# Fitting an antibody Fv to a cyanobacterial aldolase

The antibody covered a patch of strands and adjoining loops, where acidic side chains lay among small polar and hydrophobic ones. This surface belonged to keto-hydroxyglutarate-aldolase/keto-deoxy-phosphogluconate aldolase from Cyanophyceae, of which the sequence may represent one domain. All structures and binding effects here were computed rather than measured, and they may be mistaken.

Target sequence: MSNVQVSICIDDAHLSQIEQIAQKLQSSGMKVTQTLANIGIINGSISSEQLNHIAQIEGVETVERQQTYQLNPPSSHIQ

Starting Fv: VH: QVQLQQSDAELVKPGASVKISCKASGYNFTVYAIHWVKQKPEQGLEWIGYIDPSDGSTKYNEKFKGKATLTADKSSSTAYMQLNSLTSEDSAVYFCKMGRFKYWGQGTTLTVSS VL: DIVMTQSQKFMSTSLGNRVSVTCKASQNVEQAVAWFQQKPGQSPKTLIYSANYRASGVPDRFTGSGSGTDFTLTINNVQSEDLAEYFCQQFYSTPRTFGGGTKLEIK

This is the structural model for those sequences.
Amino acid sequence: MSNVQVSICIDDAHLSQIEQIAQKLQSSGMKVTQTLANIGIINGSISSEQLNHIAQIEGVETVERQQTYQLNPPSSHIQ
Amino acid sequence: QVQLQQSDAELVKPGASVKISCKASGYNFTVYAIHWVKQKPEQGLEWIGYIDPSDGSTKYNEKFKGKATLTADKSSSTAYMQLNSLTSEDSAVYFCKMGRFKYWGQGTTLTVSS
Amino acid sequence: DIVMTQSQKFMSTSLGNRVSVTCKASQNVEQAVAWFQQKPGQSPKTLIYSANYRASGVPDRFTGSGSGTDFTLTINNVQSEDLAEYFCQQFYSTPRTFGGGTKLEIK
């Protein structure tokens, strides 16, 4: 499937508009799983084909894919 | 391509003022806040504040209130930081940056020396 | 002010190893931590934001973890171009504050 996990960072100049921006993201097909309104972060999933579109929404600073899942804890020894 | 071009290095005397510029290109200047950061080798990085270029509103680290004044000129897509009453403690590299995480300017070195 | 502490000022490793850079906040900052890389003579570059989200163009070998007060940047399969200083920053509250930095040396 082409859906990817993303983190959307809202610019400091647009924090007061985060609810309107979240609605635009949902209308673009993003499934919002978490909104951290006080720090301007919206997490969720969206089709990879929509990444460029949502990146152009005013107030969206960054659209980033979730990093690779870490399968093992670090060793207990100093590396 | 997005670029933040800062003004050249400054050598100034104590008590003077300086105005560092940050000219933006490659994006809509009014959409993103411009942040300013101070870097000293021994003291690391300090956040100074940001300006919203659309309406000129600012937020400052209390430590820098009275020291730094942030302004922006929409017609030239340029943000400015003025530093007043300079002392040797103000000698540092100063960066502007677009948004919280996006692009950093190249830095402006300020040397305050008698 | 929220103090961000990077207890390891210097770290040394070999190519291909895994290293972990740690950062501790003086109070709960939720996920509001970013990591920056600064190579000698260059401006900082964002690697990770919101604790564990990799910025565009950053290699998969960089991963972030943690929430609350304890945060880790992990570099897997260290490469020679990873020679840099690494800073954490909290953006949970004003003023935004940085850790003191960790210099990574290779070999």
């Amino acid at each position: 499937m082409s859906n990817v996990q993303v983190s959307i960072c809202i610019d400091d100049a647009h924090l007061s508009q985060i609810e309107q921006i979240a609605q635009k993201l949902q209308s673009s097909g993003m499934k919002v799983t978490q909104t951290l309104a006080n720090i301007g972060i919206i997490n969720g999933s969206i089709s990879s084909e929509q990444l460029n579109h949502i990146a152009q929404i005013e107030g969206v600073e960054t659209v980033e894919r979730q990093q690779t899942y870490q399968l093992n804890p670090p060793s207990s020894h100093i590396q | 391509q997005v670029q933040l071009q800062q003004s050249d290095a400054e050598l100034v005397k104590p008590g003077a003022s300086v105005k560092i510029s940050c000219k933006a290109s490659g994006y809509n200047f009014t959409v993103y806040a411009i942040h300013w950061v101070k870097q000293k080798p021994e003291q690391g990085l300090e956040w100074i504040g940001y300006i919203d270029p659309s309406d000129g509103s600012t937020k400052y680290n209390e430590k820098f209130k009275g020291k730094a004044t942030l302004t922006a000129d929409k017609s030239s897509s340029t943000a400015y930081m003025q530093l007043n009453s300079l002392t040797s403690e103000d000698s540092a590299v100063y960066f502007c940056k677009m948004g919280r995480f996006k692009y950093w300017g190249q830095g402006t070195t300020l040397t305050v020396s008698s | 002010d929220i103090v961000m502490t990077q207890s390891q000022k210097f770290m040394s490793t070999s190519l291909g190893n895994r290293v972990s850079v740690t950062c501790k906040a003086s109070q709960n900052v939720e996920q509001a931590v970013a990591w920056f890389q600064q190579k000698p003579g260059q401006s900082p570059k964002t690697l990770i934001y919101s604790a564990n989200y990799r910025a565009s163009g950053v290699p998969d070998r960089f991963t972030g973890s943690g929430s609350g007060t304890d945060f880790t940047l992990t570099i897997n399969n260290v490469q020679s171009e990873d020679l840099a200083e690494y800073f954490c920053q909290q953006f949970y509250s004003t003023p935004r504050t940085f850790g003191g930095g960790t210099k990574l040396e290779i070999k």

Residues are numbered sequentially along each chain. In the starting model, heavy-chain His35, heavy-chain Arg100 and light-chain Arg96 surrounded target Asp12, while heavy-chain CDR-H3 hydrogen-bonded to target Glu61. The light chain lay against target Ser7, Ile39, Thr62 and Glu64. Each variant was built on the running best and compared with it.

## 1. Heavy-chain 52 and light-chain 54

Heavy-chain p.Asp52Ser with light-chain p.Arg54Tyr scored above the starting design. Both positions kept their partners: the serine in CDR-H2 lay against target Ala13, and the tyrosine in CDR-L2 against target Gln67. Removing a negative charge near target Asp11 and Asp12 may have helped, but neither the contacts nor the paired test established the cause. Both substitutions were carried forward.

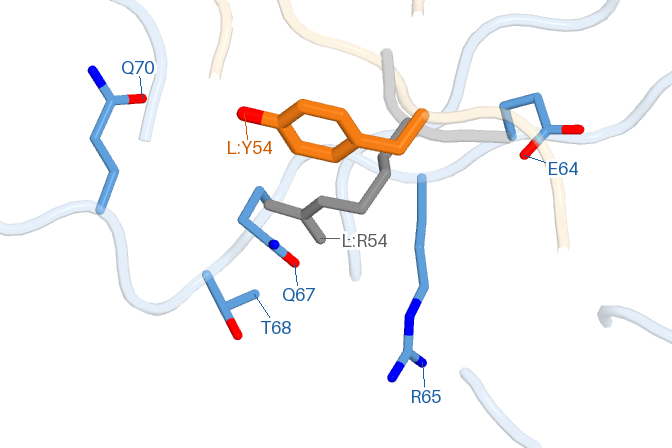
Light-chain p.Arg54Tyr near target Arg65 and Gln67, with the old side chain gray, the new one orange and target residues blue. In every panel, a dashed line is a polar contact in that particular model; the description keeps to bonds found in a majority of the models.

## 2. Heavy-chain 32 and 52

Heavy-chain p.Tyr32Phe and p.Ser52Tyr together were computed to be unfavorable. The phenylalanine in CDR-H1 retained target Asp11 and Glu61 and added Val60, while the new tyrosine reached beyond target Ala13 to hydrogen-bond with His14. The binder also shifted. These added contacts did not explain the decline, and the pair was discarded.

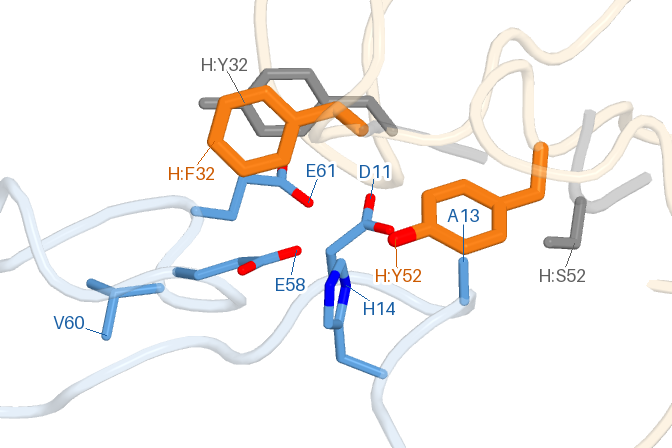
Heavy-chain p.Tyr32Phe and p.Ser52Tyr with target Asp11, Ala13, His14, Val60 and Glu61.

## 3. Light-chain 50, 53 and 91

A variant carrying light-chain p.Ser50Asn, p.Tyr53Glu and p.Phe91Leu was predicted to bind more weakly. The tyrosine had spread across target Val6, Ser7 and Glu64 through Gln66, whereas glutamate found no stable partner, perhaps because target Glu64 repelled it. Leucine only grazed target Ile39, where phenylalanine had packed, and position 50 remained marginal. The binder moved, and no single substitution could be blamed.

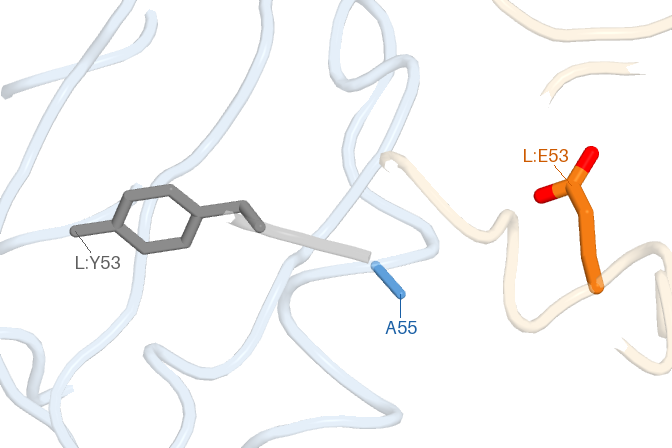
Light-chain p.Tyr53Glu and target Ala55, with the old binder superimposed on the new pose.

## 4. Heavy-chain 32 and light-chain 53

Combining heavy-chain p.Tyr32Pro with light-chain p.Tyr53Leu gave a variant that scored below the running best. Proline lost target Glu61 and scarcely reached Asp11. Leucine touched target Ser7 and Ile41 but gave up the stretch from Glu64 to Gln66. As the binder shifted, CDR-H3 also lost its packing on target Cys9. The two broad rings may have helped to seat the antibody.

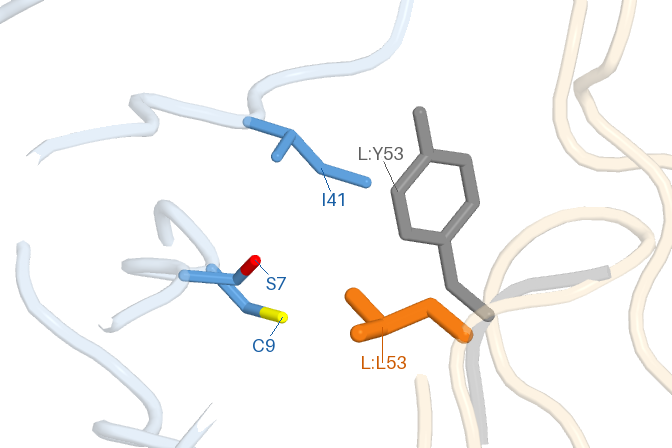
Light-chain p.Tyr53Leu with target Ser7, Cys9 and Ile41, the old binder overlaid on the new pose.

## 5. Heavy-chain 32 and 50, light-chain 49

Heavy-chain p.Tyr32Trp and p.Tyr50Phe, together with light-chain p.Tyr49Asn, scored about level with the running best. The replacement rings preserved the packing on target Asp11 and Glu61 from position 32, and on target Asp12 from position 50. In the light-chain framework, asparagine exchanged hydrogen bonds to target Ser7 and Thr62 for one to Glu64. Each change may have been tolerated, or their effects may have cancelled. None was kept.

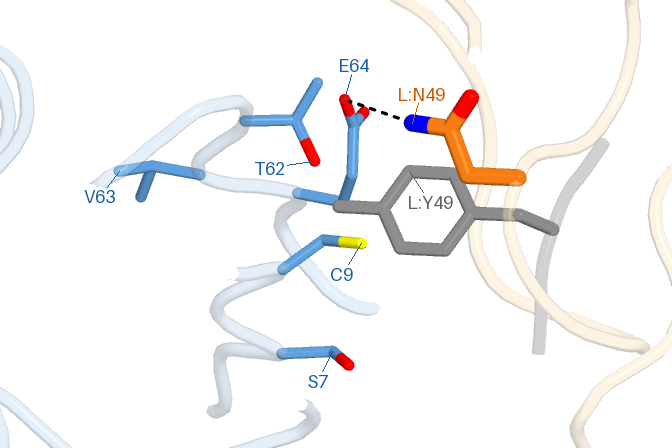
Light-chain p.Tyr49Asn among target Ser7, Thr62 and Glu64.

## 6. Heavy-chain 100 and light-chain 56

With heavy-chain p.Arg100Trp and light-chain p.Ser56Arg, predicted binding was far weaker. The CDR-H3 arginine had formed a salt bridge with target Asp12, donated hydrogen bonds to the backbones of target Ile10 and Ile39, and packed on Cys9. The serine had merely brushed target Glu64. The variant could not be placed reliably, so its contacts were unknown, but tryptophan offers neither arginine's charge nor its several donors.

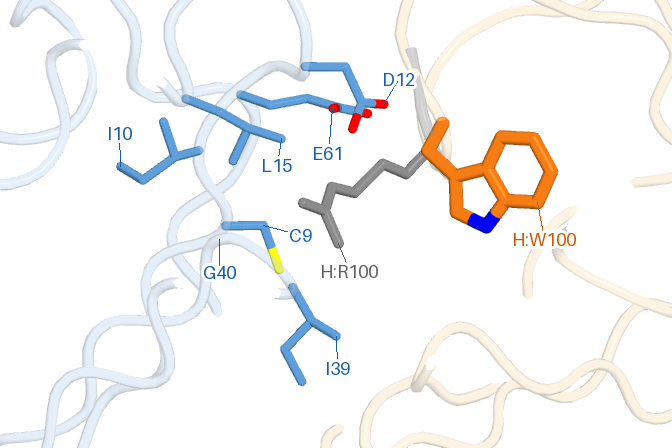
Heavy-chain p.Arg100Trp with target Cys9, Ile10, Asp12, Ile39 and Glu61.

## 7. Heavy-chain 100 and light-chain 54

Heavy-chain p.Arg100Tyr paired with light-chain p.Tyr54Arg scored far below the running best. Again no trustworthy binding arrangement emerged. Position 54, which had touched only target Gln67, simply regained its starting residue. Loss of the arginine that engaged target Asp12 was therefore the likelier cause.

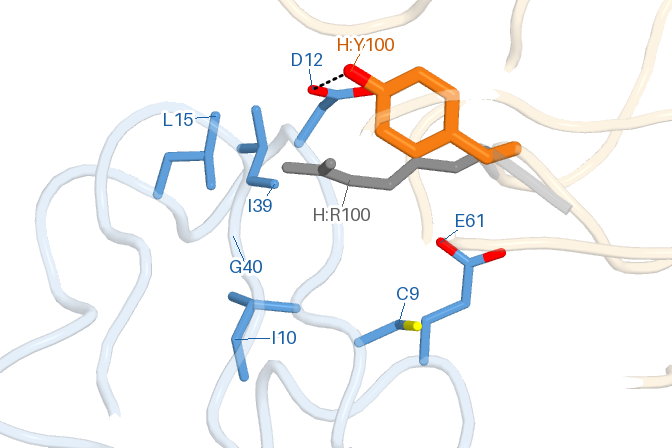
Heavy-chain p.Arg100Tyr with target Ile10, Asp12, Ile39 and Glu61.

## 8. Light-chain 49

On its own, light-chain p.Tyr49Arg was computed to be favorable. Tyrosine had hydrogen-bonded to target Thr62 and the backbone of Ser7. Arginine gave up those bonds, packed on target Cys9 and Glu64, and formed a salt bridge with Glu64. Neither tyrosine nor the earlier asparagine could pair with that negative charge, which probably accounted for the gain. This variant became the running best.

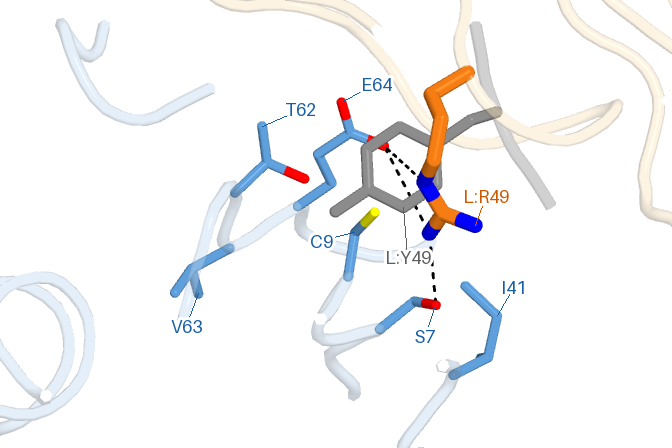
Light-chain p.Tyr49Arg among target Ser7, Cys9, Thr62 and Glu64.

## 9. Light-chain 49 and 91

Light-chain p.Arg49Tyr with p.Phe91Tyr was predicted to bind more weakly. The reversion at position 49 regained a hydrogen bond to target Thr62 but surrendered the Glu64 salt bridge. In CDR-L3, phenylalanine had packed on target Ile41, whereas tyrosine only skimmed Ile39 and Ile41. The reversion alone could explain the decline, so the effect of the added hydroxyl stayed uncertain.

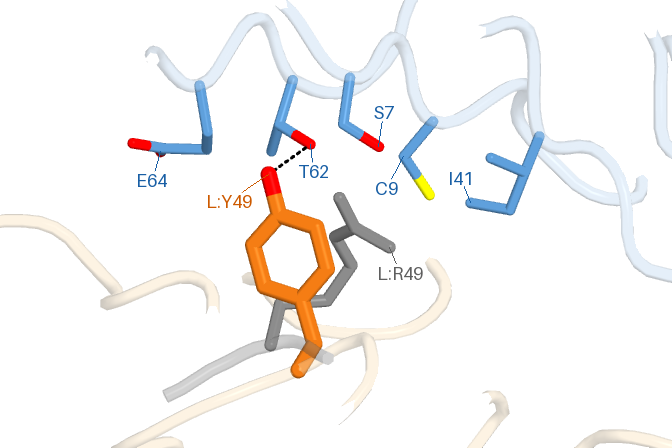
Light-chain p.Arg49Tyr beside target Cys9, Thr62 and Glu64.

## 10. Heavy-chain 100 and light-chain 49

The pairing of heavy-chain p.Arg100Tyr and light-chain p.Arg49Tyr was computed to be strongly unfavorable. Both salt bridges, to target Asp12 and Glu64, disappeared. Heavy-chain Tyr100 retained only the hydrogen bond from its backbone to target Glu61, which needs no particular side chain. Because tyrosine at light-chain 49 had served in earlier designs, the size of the drop pointed mainly to the heavy-chain substitution.

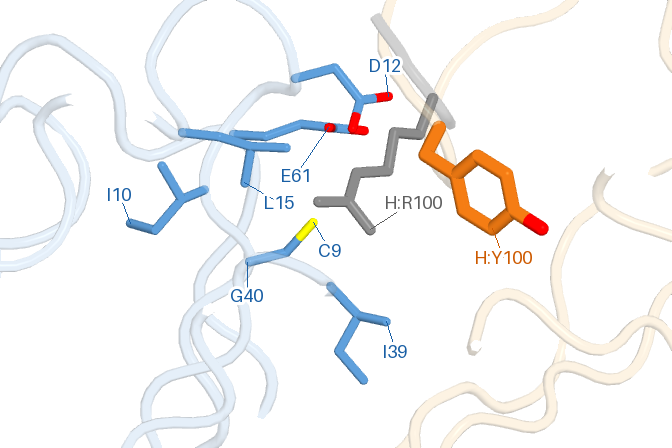
Heavy-chain p.Arg100Tyr amid target Cys9, Asp12, Ile39 and Glu61.

## 11. Light-chain 91

The single substitution light-chain p.Phe91Leu scored below the running best. Packing on target Ile41 gave way to a glancing contact with Ile39. Both side chains are hydrophobic, so the difference probably lay in shape and reach, with leucine too short to fill the space occupied by the ring.

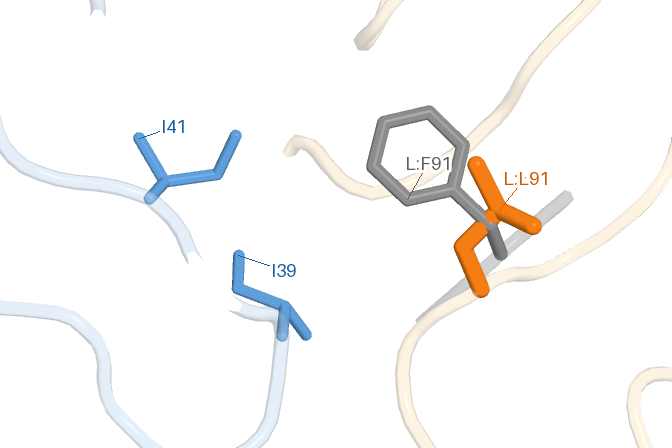
Light-chain p.Phe91Leu next to target Ile39 and Ile41.

## 12. Heavy-chain 31 and light-chain 49

Predicted binding weakened when heavy-chain p.Val31Ile was combined with light-chain p.Arg49Tyr. The valine backbone in CDR-H1 had hydrogen-bonded to target His14, while isoleucine made only faint contact with target Asp11, Ala13 and His14. Tyrosine packed on target Thr62 and Glu64 without a salt bridge. As that reversion was already expected to be costly, isoleucine could not be judged separately.

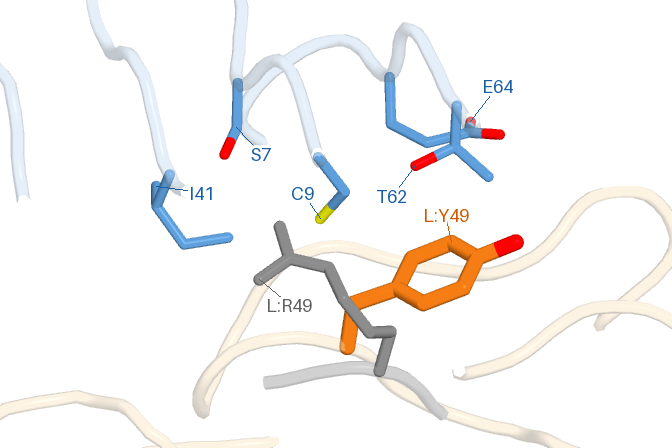
Light-chain p.Arg49Tyr with target Ser7, Thr62 and Glu64.

## 13. Light-chain 54, 93 and 95

The variant with light-chain p.Tyr54Arg, p.Ser93Gly and p.Pro95Ser was predicted to bind more tightly. Position 54 let go of target Gln67 and Pro73, and position 95 made no lasting contact before or after. Gly93, however, formed a backbone-to-backbone hydrogen bond with target Asn38, where serine had made no stable contact.

Light-chain Tyr92 also gained a hydrogen bond to target Asn38, and light-chain Glu30 and Ala32 settled against target Ile39. Glycine permits backbone angles that other residues disfavor, and it may have let CDR-L3 fit this target loop. All three substitutions were carried forward, although their shares of the gain were not resolved here.

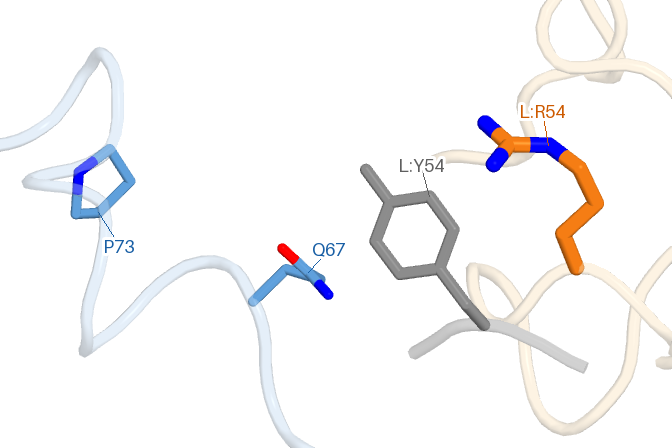
Light-chain p.Tyr54Arg with target Gln67 and Pro73.

## 14. Light-chain 93

Light-chain p.Gly93Ser alone scored far below the running best. The backbone bond to target Asn38 vanished and the binder shifted. Light-chain Tyr92 lost its hold on Asn38 too, and light-chain Glu30 left target Ile39. This reversion isolated the glycine as important in this background, apparently because it also positioned its neighbors.

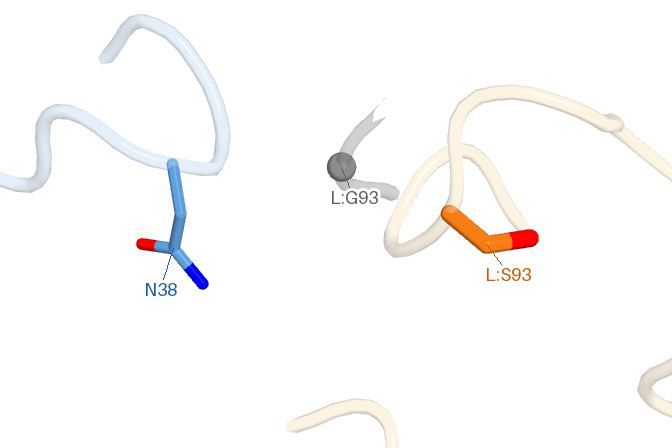
Light-chain p.Gly93Ser near target Asn38.

## 15. Heavy-chain 50 and light-chain 92

Heavy-chain p.Tyr50Ser plus light-chain p.Tyr92Arg was predicted to bind much more weakly. The small serine lost both the packing on target Asp12 and the hydrogen bond to its backbone. Arginine kept target Ile39 but released Asn38, and the bond from light-chain Gly93 went with it. Two separate parts of the interface were disturbed, so the cost could not be apportioned.

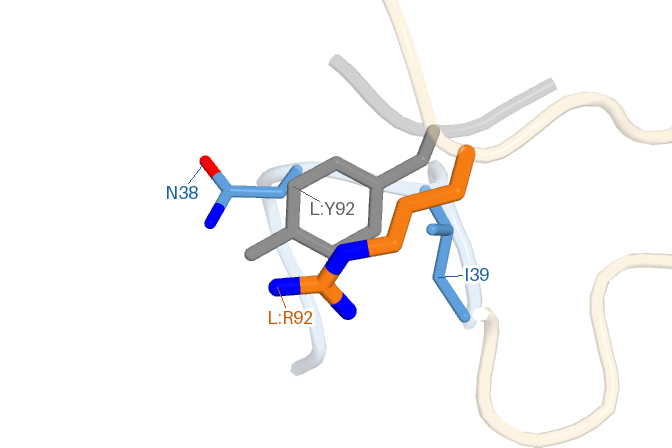
Light-chain p.Tyr92Arg with target Asn38 and Ile39.

## 16. Light-chain 93

The computed effect of light-chain p.Gly93Arg was strongly unfavorable. Arginine found no steady partner, and light-chain positions 92 and 93 again lost target Asn38. A long charged side chain had now disrupted the same contacts as a small neutral one, suggesting that the position needed glycine's backbone freedom or lack of bulk.

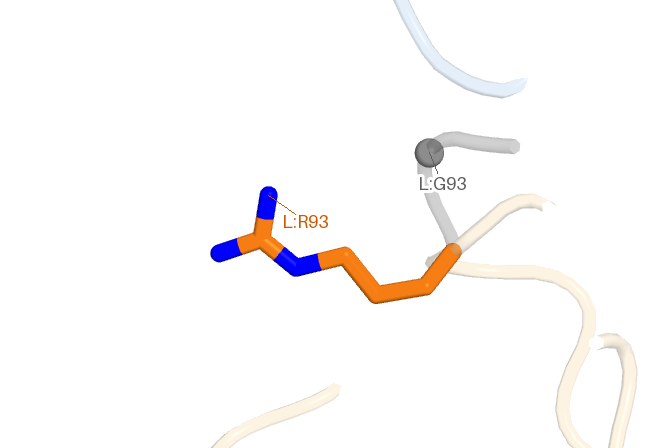
Light-chain p.Gly93Arg with the old binder laid over the new pose and no target residue near enough to draw.

## 17. Light-chain 91 and 92

Light-chain p.Phe91Val together with p.Tyr92Met scored far below the running best. Position 91 touched the target only lightly before and after. Methionine kept the packing on target Ile39 but lost tyrosine's hydrogen bond and packing at Asn38, and the bond from light-chain Gly93 broke as well. This implicated position 92, although valine might also have altered the loop.

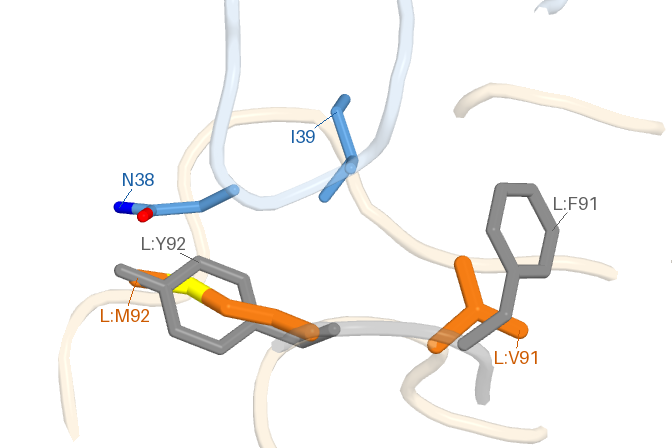
Light-chain p.Phe91Val and p.Tyr92Met facing target Asn38 and Ile39.

## What the target wants from a binder

Variant 13 was the best overall. It scored far above the start, with a confidently modelled interface, and carried heavy-chain p.Asp52Ser and light-chain p.Tyr49Arg, p.Ser93Gly and p.Pro95Ser. Light-chain 54 had returned to arginine.

Final Fv: VH: QVQLQQSDAELVKPGASVKISCKASGYNFTVYAIHWVKQKPEQGLEWIGYISPSDGSTKYNEKFKGKATLTADKSSSTAYMQLNSLTSEDSAVYFCKMGRFKYWGQGTTLTVSS VL: DIVMTQSQKFMSTSLGNRVSVTCKASQNVEQAVAWFQQKPGQSPKTLIRSANYRASGVPDRFTGSGSGTDFTLTINNVQSEDLAEYFCQQFYGTSRTFGGGTKLEIK

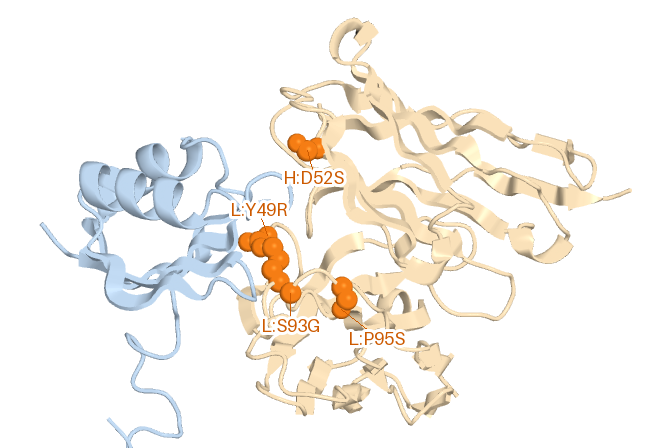
The whole final complex, with the target pale blue, the binder pale orange and side chains that differ from the start as orange spheres.

The predictions favored positive charge opposite the target's acids. Heavy-chain Arg100 paired with target Asp12 while also bonding to the backbone of target Ile39, and light-chain Arg49 paired with target Glu64. Heavy-chain His35 and light-chain Arg96 completed the cluster around Asp12, and CDR-H3 held target Glu61, though those contacts were not tested separately.

At the target's Asn38–Ile39 loop, the models preferred glycine at light-chain 93 beside a tyrosine at 92 that could both pack and hydrogen-bond. Phenylalanine outscored leucine at light-chain 91. Rings also appeared to suit heavy-chain 32 and 50 and light-chain 53, although that evidence came only from combined substitutions.

The predictions argued most strongly against an aromatic residue in place of heavy-chain Arg100, a side chain at light-chain 93, and changes that pulled CDR-L3 away from target Asn38.